# Substitutions in an antibody Fv directed at a CYTH domain

The target is a CYTH domain-containing protein from the Terrabacteria group.

Target sequence: MHHRPRDRSVECELKFRVAGPRDHARLRALLRKRGAKLEGKYDEENYRFDGPGKSTRHTTLRLRVLDGGPRGVLTAKGPAKFVGGVKVREETEVEVKDAHATLDLLAELGFRVEFTYNKHRAAWILDGVVTVTLDTLAFGSFVELEGPLEVLPEKARSLDFDPKNALKDSYSVLARKHLQTAKRPPAKSA

Starting Fv, numbered sequentially along each chain: VH: QVQLVESGGGVVRPGRSLRLSCAASGFTLRSYGMNWVRQAPGKGLEWVAYIFIDGRNKYYRDSVKGRFTISRDDSKNTLYLQMNSLRTEDTAVYYCARPKFNYTPVPDDEDDKDVWGLGTTVTVSS VL: DIVMTQSPLSLSVTPGEPASISCRSSQSEYETDGFPSADWYLQKPGHSPQLLIYLDSNRASGVPDRFSGSGSGTEYTLKISRVEAEDVGVYYCMQKLWYRLTFGQGTKLEIK

The two are predicted to dock like this:
Amino acid sequence: MHHRPRDRSVECELKFRVAGPRDHARLRALLRKRGAKLEGKYDEENYRFDGPGKSTRHTTLRLRVLDGGPRGVLTAKGPAKFVGGVKVREETEVEVKDAHATLDLLAELGFRVEFTYNKHRAAWILDGVVTVTLDTLAFGSFVELEGPLEVLPEKARSLDFDPKNALKDSYSVLARKHLQTAKRPPAKSA
Amino acid sequence: QVQLVESGGGVVRPGRSLRLSCAASGFTLRSYGMNWVRQAPGKGLEWVAYIFIDGRNKYYRDSVKGRFTISRDDSKNTLYLQMNSLRTEDTAVYYCARPKFNYTPVPDDEDDKDVWGLGTTVTVSS
Amino acid sequence: DIVMTQSPLSLSVTPGEPASISCRSSQSEYETDGFPSADWYLQKPGHSPQLLIYLDSNRASGVPDRFSGSGSGTEYTLKISRVEAEDVGVYYCMQKLWYRLTFGQGTKLEIK
């Protein structure tokens, strides 16, 4: 029997907004105290696509360019559902050796870049089963937990996060809202 | 042999413009986000600007924002820096740079090294 | 803006002796967006900069093992176990936050 990395799986996650870098620093200290392992840190250029046709309406397609390239990660996510506050989506993910060539390929297939956003991410492995990411975007600081559905709520509570307060919106949705707000003229003051 | 070669520097008066070019050879510029970094005479290195692989998303240091424009023409394998409203404090050697991929444990071979050009000199004086 | 402060700014070393350069980020761990780390560059006389160490402690390809780096909180250190004549130049620490690169002032290393 061959065990291969799956290019299709079920993602289970909780996402929390935090007030800023101090909250990240406190979480890093707690993760170190718990023996969590820093898995990596990187900057992402995120490209969110509109796809051709109606059948892609419920699928999120995203390309992440890691540290300015050439490598990236191409991800397709199905519709989200929520189980006990945990966001659950099917996903298919593949690493690509050349992110720009992937952009070209997708354009040839009729996909268009809808918008872009960027993210700084540090990823930790907690208890060998849960990925905890500390994320910074132009519009805020965040923490995500990803792992098995049955353990996520308790792991979140152990890090002082209440699963009932988890955000439902994806970073793509939050980024779109931020870009729309940034384009509005400032209110006249004089 | 991976190489970056800058050109377009010169001596200009304050308020004038220059356009710097950075020709890439030995690799495909389109695959990489790119930086400009400068070094004033007798001073240290100072980051200027970054452009994404898409050619649209761009970041600048605050002191040049609104005056400088980074751009790329991937069909010519060339990076540009348009410098308008030049000031004496913009006097420097300007380098283009290709970043190293740092974040995942990928094989660290010769094609993953950071690459810097030789620099081109911009002098802004009255 | 981040300020990276190097110490010392100048260093004169007898060949074969060790050297150490420190770098401090103005951002505290409690105020840093993302996670703090530093890279180290060498600019040899008449040359453009070259990467020595990335993410605190990883040697870039082709960098001799006499170069080592470490970091904790906002303080970062580059060490050369035995300085050689070819090590002459200016050493820069650098911190990347988002897409912004912030360099230290540089440390000039000379041979006695």
């Amino acid at each position: 029997m061959h065990h291969r990395p799956r290019d299709r799986s079920v993602e289970c996650e909780l996402k929390f907004r935090v007030a800023g870098p101090r909250d990240h620093a406190r979480l890093r200290a707690l993760l170190r105290k718990r023996g969590a392992k820093l898995e990596g840190k990187y900057d992402e250029e995120n490209y969110r696509f509109d796809g051709p046709g109606k059948s892609t309406r419920h699928t999120t397609l995203r390309l992440r360019v890691l540290d300015g390239g050439p490598r990236g990660v191409l991800t397709a996510k199905g519709p989200a559902k929520f189980v006990g506050g945990v966001k659950v989506r099917e996903e298919t993910e593949v690493e690509v050796k050349d992110a720009h060539a992937t952009l070209d390929l997708l354009a040839e297939l009729g996909f268009r870049v809808e918008f872009t956003y960027n993210k700084h991410r540090a990823a930790w492995i907690l208890d060998g089963v849960v990925t905890v990411t500390l994320d910074t975007l132009a519009f805020g600081s965040f923490v995500e937990l990803e792992g098995p559905l049955e353990v996520l709520p308790e792991k979140a509570r152990s890090l002082d996060f209440d699963p009932k307060n988890a955000l439902k919106d994806s970073y793509s949705v939050l980024a779109r809202k931020h870009l729309q707000t940034a384009k509005r003229p400032p209110a006249k003051s004089a | 042999q991976v190489q970056l070669v800058e050109s377009g520097g010169g001596v200009v008066r304050p308020g004038r413009s220059l356009r710097l070019s950075c020709a890439a050879s030995g690799f495909t510029l389109r695959s990489y986000g790119m930086n400009w970094v400068r070094q004033a005479p007798g001073k240290g290195l100072e980051w200027v600007a970054y452009i994404f692989i898409d050619g649209r998303n761009k970041y600048y240091r605050d002191s040049v924002k609104g005056r400088f424009t980074i751009s790329r023409d991937d069909s010519k394998n060339t990076l540009y820096l348009q410098m308008n409203s030049l000031r004496t404090e913009d006097t420097a050697v300007y380098y283009c740079a290709r970043p190293k991929f740092n974040y995942t444990p990928v094989p660290d071979d010769e094609d993953d090294k950071d690459v810097w050009g030789l620099g081109t000199t911009v002098t802004v004086s009255s | 803006d981040i300020v990276m402060t190097q110490s010392p700014l100048s260093l004169s070393v007898t060949p074969g002796e060790p050297a150490s350069i420190s770098c401090r980020s103005s951002q505290s761990e409690y105020e840093t967006d993302g996670f703090p780390s530093a890279d180290w560059y060498l600019q040899k006389p008449g040359h453009s900069p070259q990467l020595l160490i990335y993410l605190d402690s990883n040697r870039a390809s082709g960098v001799p093992d006499r170069f080592s780096g470490s970091g904790s909180g906002t303080e970062y250190t580059l060490k050369i176990s035995r300085v050689e004549a070819e090590d002459v130049g200016v050493y820069y620490c650098m911190q990347k936050l988002w897409y912004r690169l912030t360099f230290g002032q540089g440390t000039k290393l000379e041979i006695k």

Every structure and every effect on binding described here comes from computation, not experiment.

## 1. Light W98Y

Light W98, in CDR-L3, rests against target K119. Following W98Y, the complex shows essentially unchanged predicted binding, so the starting design remains the parent. The tyrosine lies against target H120 instead, apparently trading one aromatic contact for a comparable one.

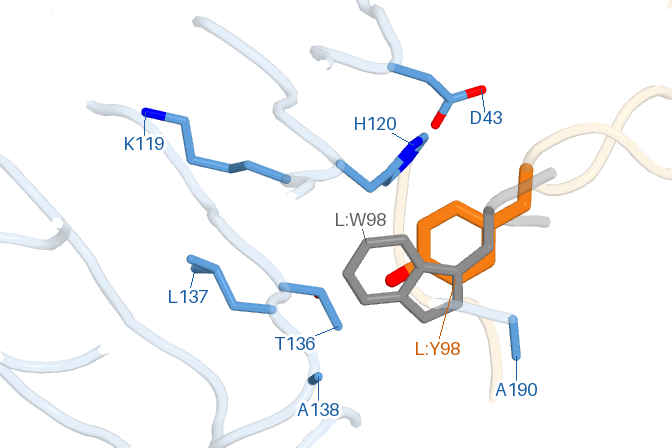
Light W98Y near target K119 and H120, with the old side chain gray, the new one orange and target residues blue. Dashes in these pictures mark polar contacts in a single prediction; a bond that most other predictions lack is treated as absent in the text.

## 2. Light D33P

Light D33, in CDR-L1, grazes target T136. Under D33P, predicted binding is better, and this candidate becomes the parent. The proline only brushes target P21, H120 and T136, so contacts explain little. It may stiffen the loop or remove a poorly paired charge.

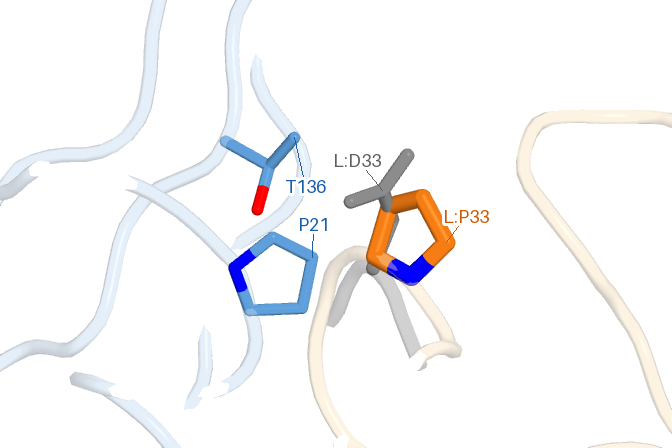
Light D33P beside target P21 and T136.

## 3. Heavy N57Q + T104L

Heavy N57, in CDR-H2, has no stable target contact, while heavy T104, in CDR-H3, just reaches target E39. Versus the parent, N57Q + T104L is predicted to bind better, and both are kept. Q57 hydrogen-bonds to target N118, and L104 skims target E39 and G40. Glutamine's longer reach may help, but neither substitution is tested alone.

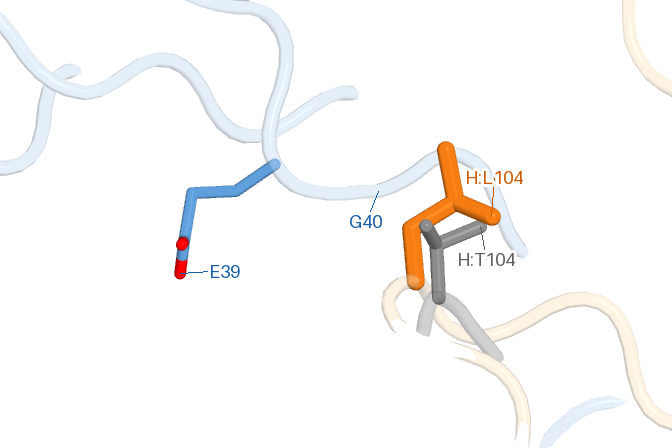
Heavy T104L beside target E39 and G40.

## 4. Heavy N102Q + heavy V106Y + light W98F

In CDR-H3, heavy N102 makes a backbone hydrogen bond to target D67, and heavy V106 has no lasting contact. Light W98 lies against target T136 and L137. For this variant, the modelled interface binds better, and all three substitutions carry forward.

Heavy Q102 keeps the backbone bond, while heavy Y106 meets target L66, R71 and E95, hydrogen-bonding to the last. Light F98 touches target H120 and T136. Light Y99 also gains a hydrogen bond to target E45, though light K96 loses its salt bridge to target D43. The added aromatic surface of Y106 plausibly contributes, but the credit cannot be divided.

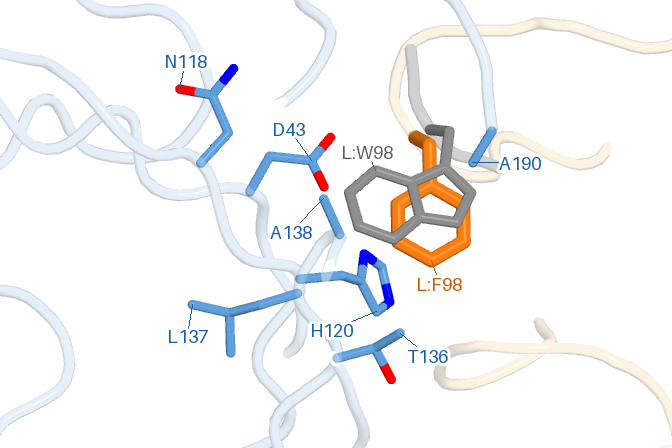
Light W98F near target H120, T136 and L137.

## 5. Light F35W

Light F35, in CDR-L1, sits among target R28, L38, K41 and A122, with a backbone hydrogen bond to target H120. For the F35W variant, predicted affinity stays about level, and the parent stands. Tryptophan preserves these contacts and reaches target W124, suggesting that the site has room for a larger ring but little need of it.

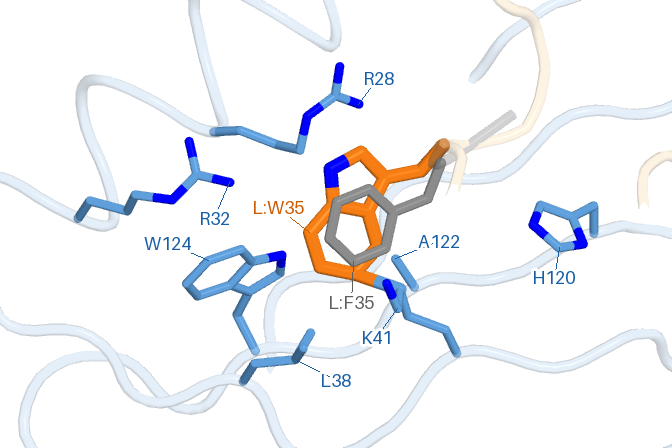
Light F35W among target R28, L38, K41, A122 and W124.

## 6. Heavy L104V

Heavy L104 lightly touches target E39 and G40. Following L104V, computed binding is much the same, so leucine stays. Valine settles against target E39, while heavy Y103 gains contact with target G40 and loses target L66. Either aliphatic side chain seems adequate here.

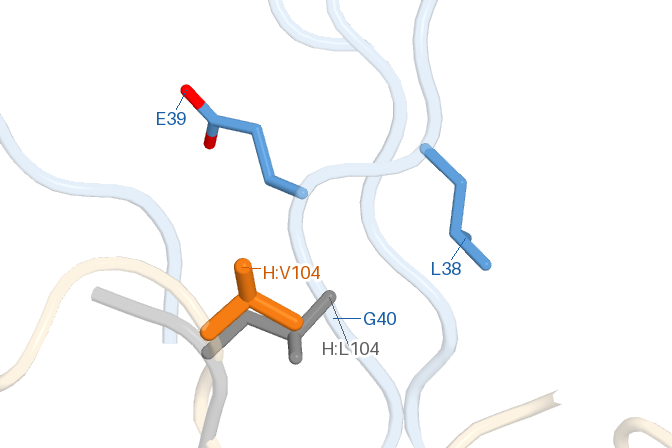
Heavy L104V beside target L38, E39 and G40.

## 7. Heavy S31F

Heavy S31, in CDR-H1, hydrogen-bonds to target D98. Under S31F, predicted binding is far worse, and the candidate is dropped. The ring presses on target D98 and H100 but cannot replace the hydroxyl's bond. Heavy I53 and D54 also lose hydrogen bonds to target H100 and Y47, respectively, so the bulk probably disturbs neighboring CDR-H2.

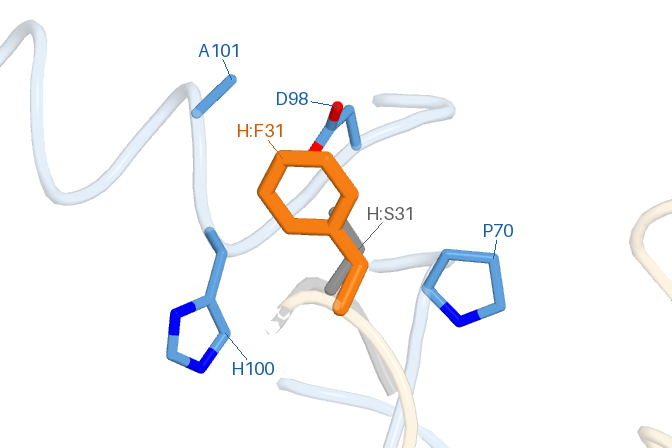
Heavy S31F near target D98 and H100.

## 8. Heavy Y59W + light G34A

Heavy Y59, in CDR-H2, grazes target N118, and light G34, in CDR-L1, makes a backbone hydrogen bond to target T136. Versus the parent, the pair is predicted to bind about equally well and is not adopted. W59 finds no steady partner, and A34 exchanges the bond for packing against target H120. Gains at heavy R30 and F52 may offset losses at heavy I53 and D54.

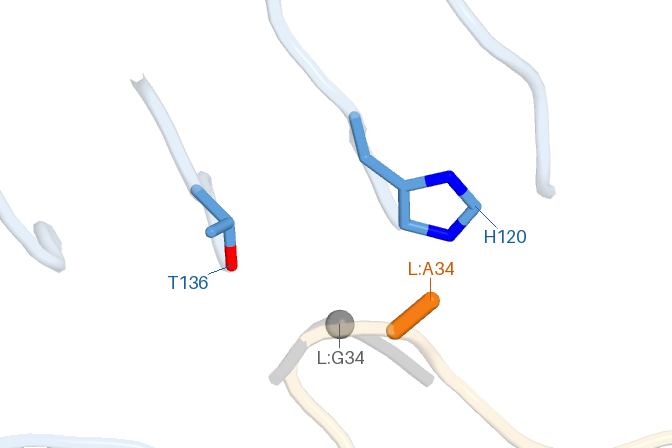
Light G34A beside target H120 and T136.

## 9. Heavy S31Y + light F98A

Heavy S31 hydrogen-bonds to target D98, and light F98 rests on target H120 and T136. For this variant, the modelled interface binds far worse, leaving the parent in place. The Fv cannot be positioned reliably, so its new contacts are unknown. The result fits the intolerance of bulk suggested by heavy S31F, although removing the light-chain ring may also matter.

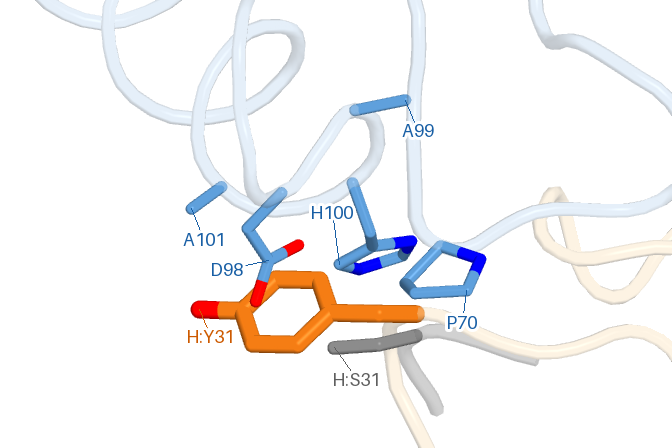
Heavy S31Y, with the variant overlaid on the parent's pose, near target D98 and H100.

## 10. Heavy Y32F

Heavy Y32, in CDR-H1, lies against target P70. For the Y32F variant, expected affinity stays roughly level, and tyrosine is retained. Phenylalanine makes the same contact, implying that the hydroxyl adds little to this ring-on-proline packing.

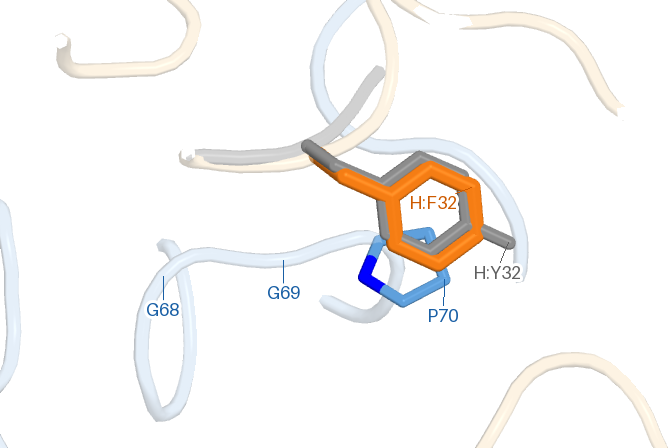
Heavy Y32F beside target G68, G69 and P70.

## 11. Heavy F101S

Heavy F101, in CDR-H3, covers target L66, D67, G69 and R71. Following F101S, the complex shows improved predicted binding and supplies the new parent.

Serine touches target D67 and hydrogen-bonds to it. Heavy Q102 and L104 now form backbone-to-backbone bonds with target K41 and E39, respectively, although heavy Y106 loses target E95. The small hydroxyl side chain probably suits the aspartate while letting CDR-H3 settle along the target strand.

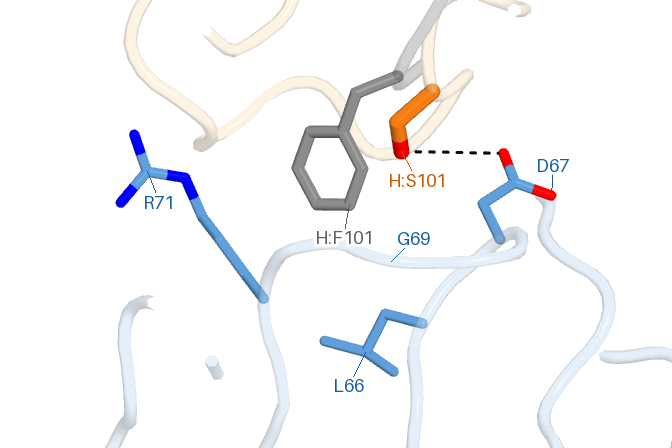
Heavy F101S near target L66, D67, G69 and R71.

## 12. Heavy Q102N + light F98W

Heavy Q102 packs against target K41 and has backbone bonds to target K41 and D67. Light F98 contacts target H120 and T136. Under these reversions, predicted binding is worse, and neither is kept.

N102 retains only the D67 bond, and heavy S101 and L104 lose their hydrogen bonds, while light W98 adds contact with target L137. Loosening of CDR-H3 is a plausible cause, though the substitutions are not separated.

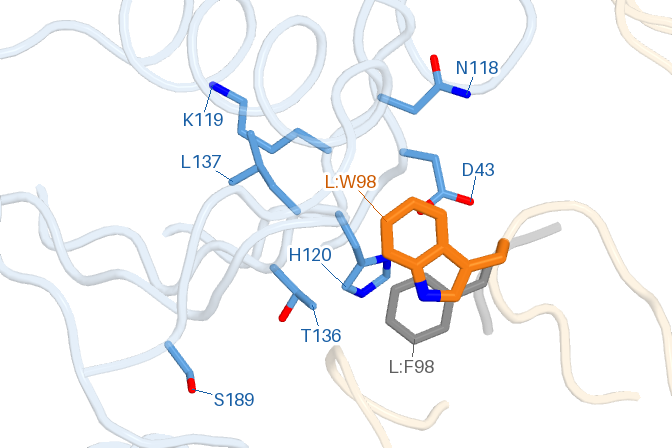
Light F98W near target H120, T136 and L137.

## 13. Light Y99G

Light Y99, in CDR-L3, packs against target D43 and makes a backbone hydrogen bond to it. Versus the parent, Y99G is predicted to bind worse and is set aside. The bond survives, but the packing disappears, and heavy D54 and light L55 also lose contacts. Glycine probably sacrifices both contact surface and loop rigidity.

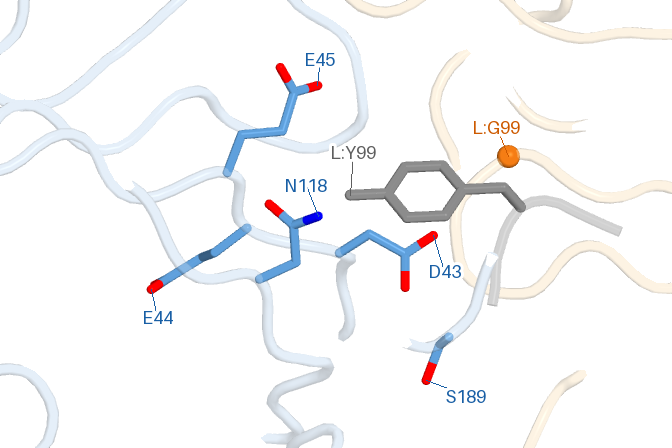
Light Y99G beside target D43, E44 and E45.

## 14. Heavy Y32N + G33R + S101Y

Heavy Y32 rests on target P70, heavy G33 pairs its backbone with that of target G68, and heavy S101 bonds to target D67. For this variant, the computed interface binds far worse, so the parent stands.

N32 scarcely reaches the proline, and R33 exchanges its backbone pairing for a salt bridge to target D67. Y101 covers the patch that phenylalanine once did, and heavy Q102 loses target K41. This fits a preference for a small residue at heavy 101, but any of the three could contribute.

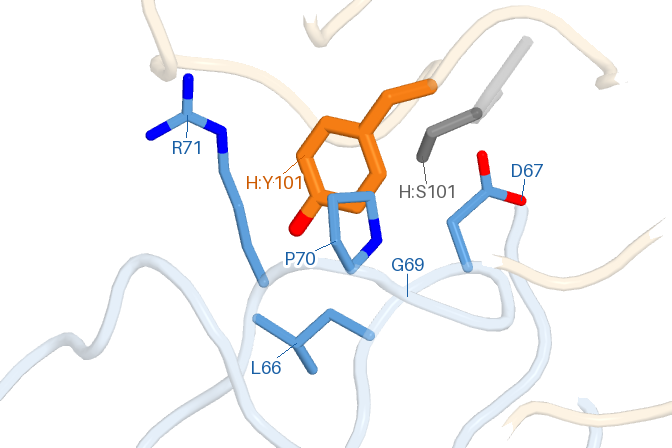
Heavy S101Y near target L66, D67, G69 and R71.

## 15. Heavy R30E + heavy Y106M + light Y30R

Heavy R30, in CDR-H1, touches target H100 and forms a salt bridge with target D104. Heavy Y106 lies on target L66 and R71. Light Y30, in CDR-L1, contacts target R22 and A25, pairing backbones with R22. For this variant, predicted affinity falls sharply, and the parent is retained.

The Fv adopts a different pose: heavy E30 pairs with target K37, heavy M106 meets target H120 and T136, and light R30 has no stable partner. Charge reversal beside target D104 and the loss of aromatic packing could each undermine the original arrangement.

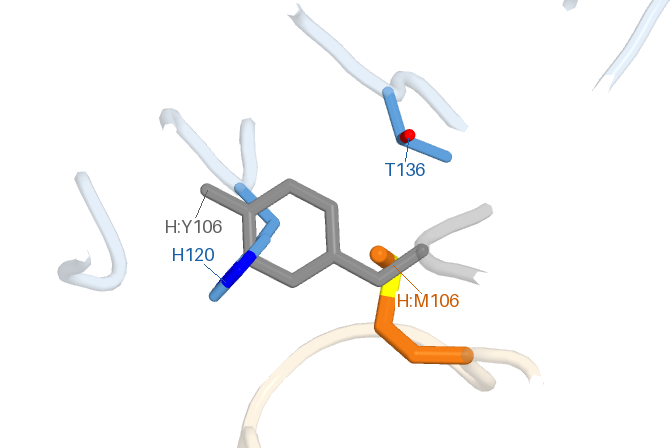
Heavy Y106M, with the parent overlaid on the variant's pose, near target H120 and T136.

## 16. Light L55Y

Light L55, in CDR-L2, fits against target L38, G40 and K41. Following L55Y, the complex shows impaired predicted binding, so leucine stays. Tyrosine hydrogen-bonds to the backbone of target K41 but packs only against that residue, which heavy Q102 no longer holds. The larger ring may crowd CDR-H3 away from the strand.

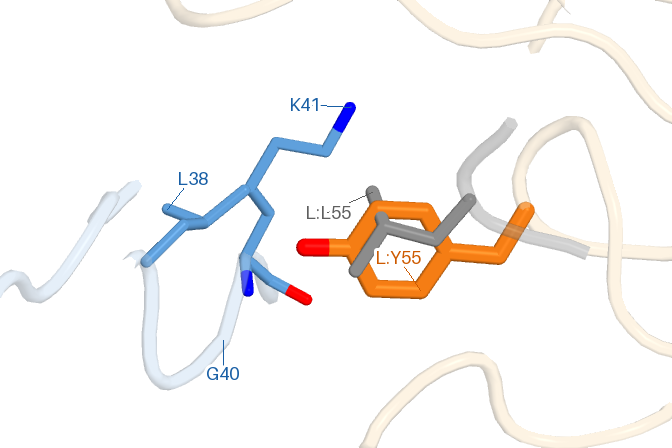
Light L55Y beside target L38, G40 and K41.

## 17. Heavy F52R + heavy Q102N + light Y30E

Heavy F52, in CDR-H2, touches target E45, heavy Q102 engages target K41 and D67, and light Y30 meets target R22 and A25. Under these substitutions, predicted binding is worse, and none is adopted.

Heavy R52 gains a salt bridge to target E45 and a hydrogen bond to target N118, while heavy Q57 loses its own bond there. Heavy N102 again lacks the target K41 contacts, and light E30 loses target A25. The new charge pair apparently cannot repay the combined losses.

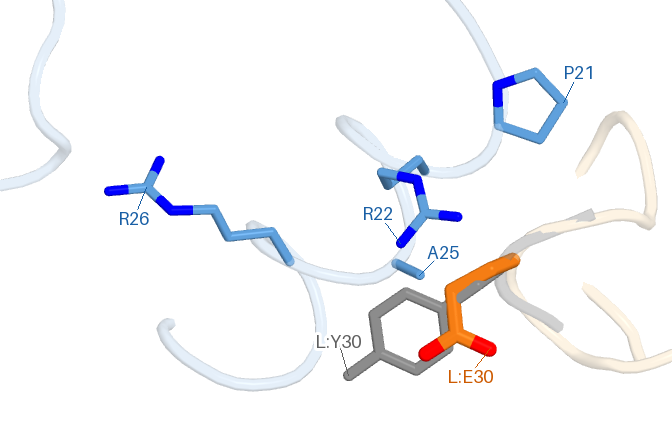
Light Y30E near target R22 and A25.

## What the target favors

Candidate 11 is the best overall and is predicted to bind far better than the start, with a confidently modelled interface. It carries heavy N57Q + F101S + N102Q + T104L + V106Y and light D33P + W98F.

Final sequence: VH: QVQLVESGGGVVRPGRSLRLSCAASGFTLRSYGMNWVRQAPGKGLEWVAYIFIDGRQKYYRDSVKGRFTISRDDSKNTLYLQMNSLRTEDTAVYYCARPKSQYLPYPDDEDDKDVWGLGTTVTVSS VL: DIVMTQSPLSLSVTPGEPASISCRSSQSEYETPGFPSADWYLQKPGHSPQLLIYLDSNRASGVPDRFSGSGSGTEYTLKISRVEAEDVGVYYCMQKLFYRLTFGQGTKLEIK

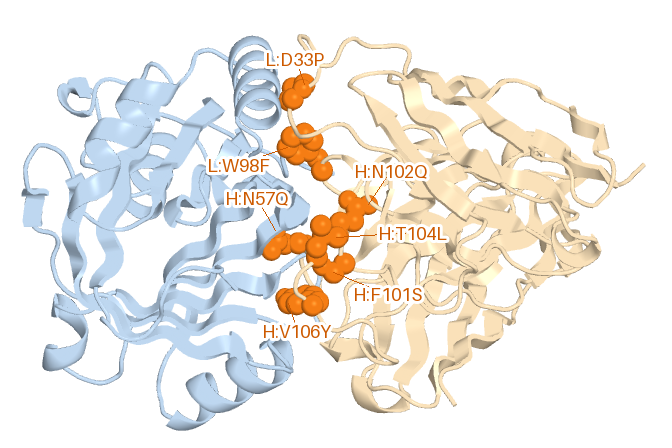
The final complex, with the target pale blue, the binder pale orange and side chains that differ from the start as orange spheres.

The predictions favor a CDR-H3 that pairs its backbone with target E39 and K41 while also holding target D67. Small, polar serine at heavy 101 supports this arrangement. Glutamine at heavy 57 and 102 and tyrosine at heavy 106 also appear useful, though they are tested only in combinations. Heavy D109 and D112 complement the charge of target R71.

In CDR-H1, the favored pattern is arginine at 30 for target D104, serine at 31 for target D98, an aromatic ring at 32 for target P70, and glycine at 33 against target G68. In the light chain, the models favor proline at 33, leucine at 55 and tyrosine at 99, and accept more than one aromatic residue at 35 and 98.

The predictions argue against bulky rings at heavy 31, heavy 101 and light 55, against glycine at light 99 and, less certainly, against an acidic residue at heavy 30. They also disfavor adding a hydrogen bond or salt bridge at the expense of the backbone pairing between CDR-H3 and the target.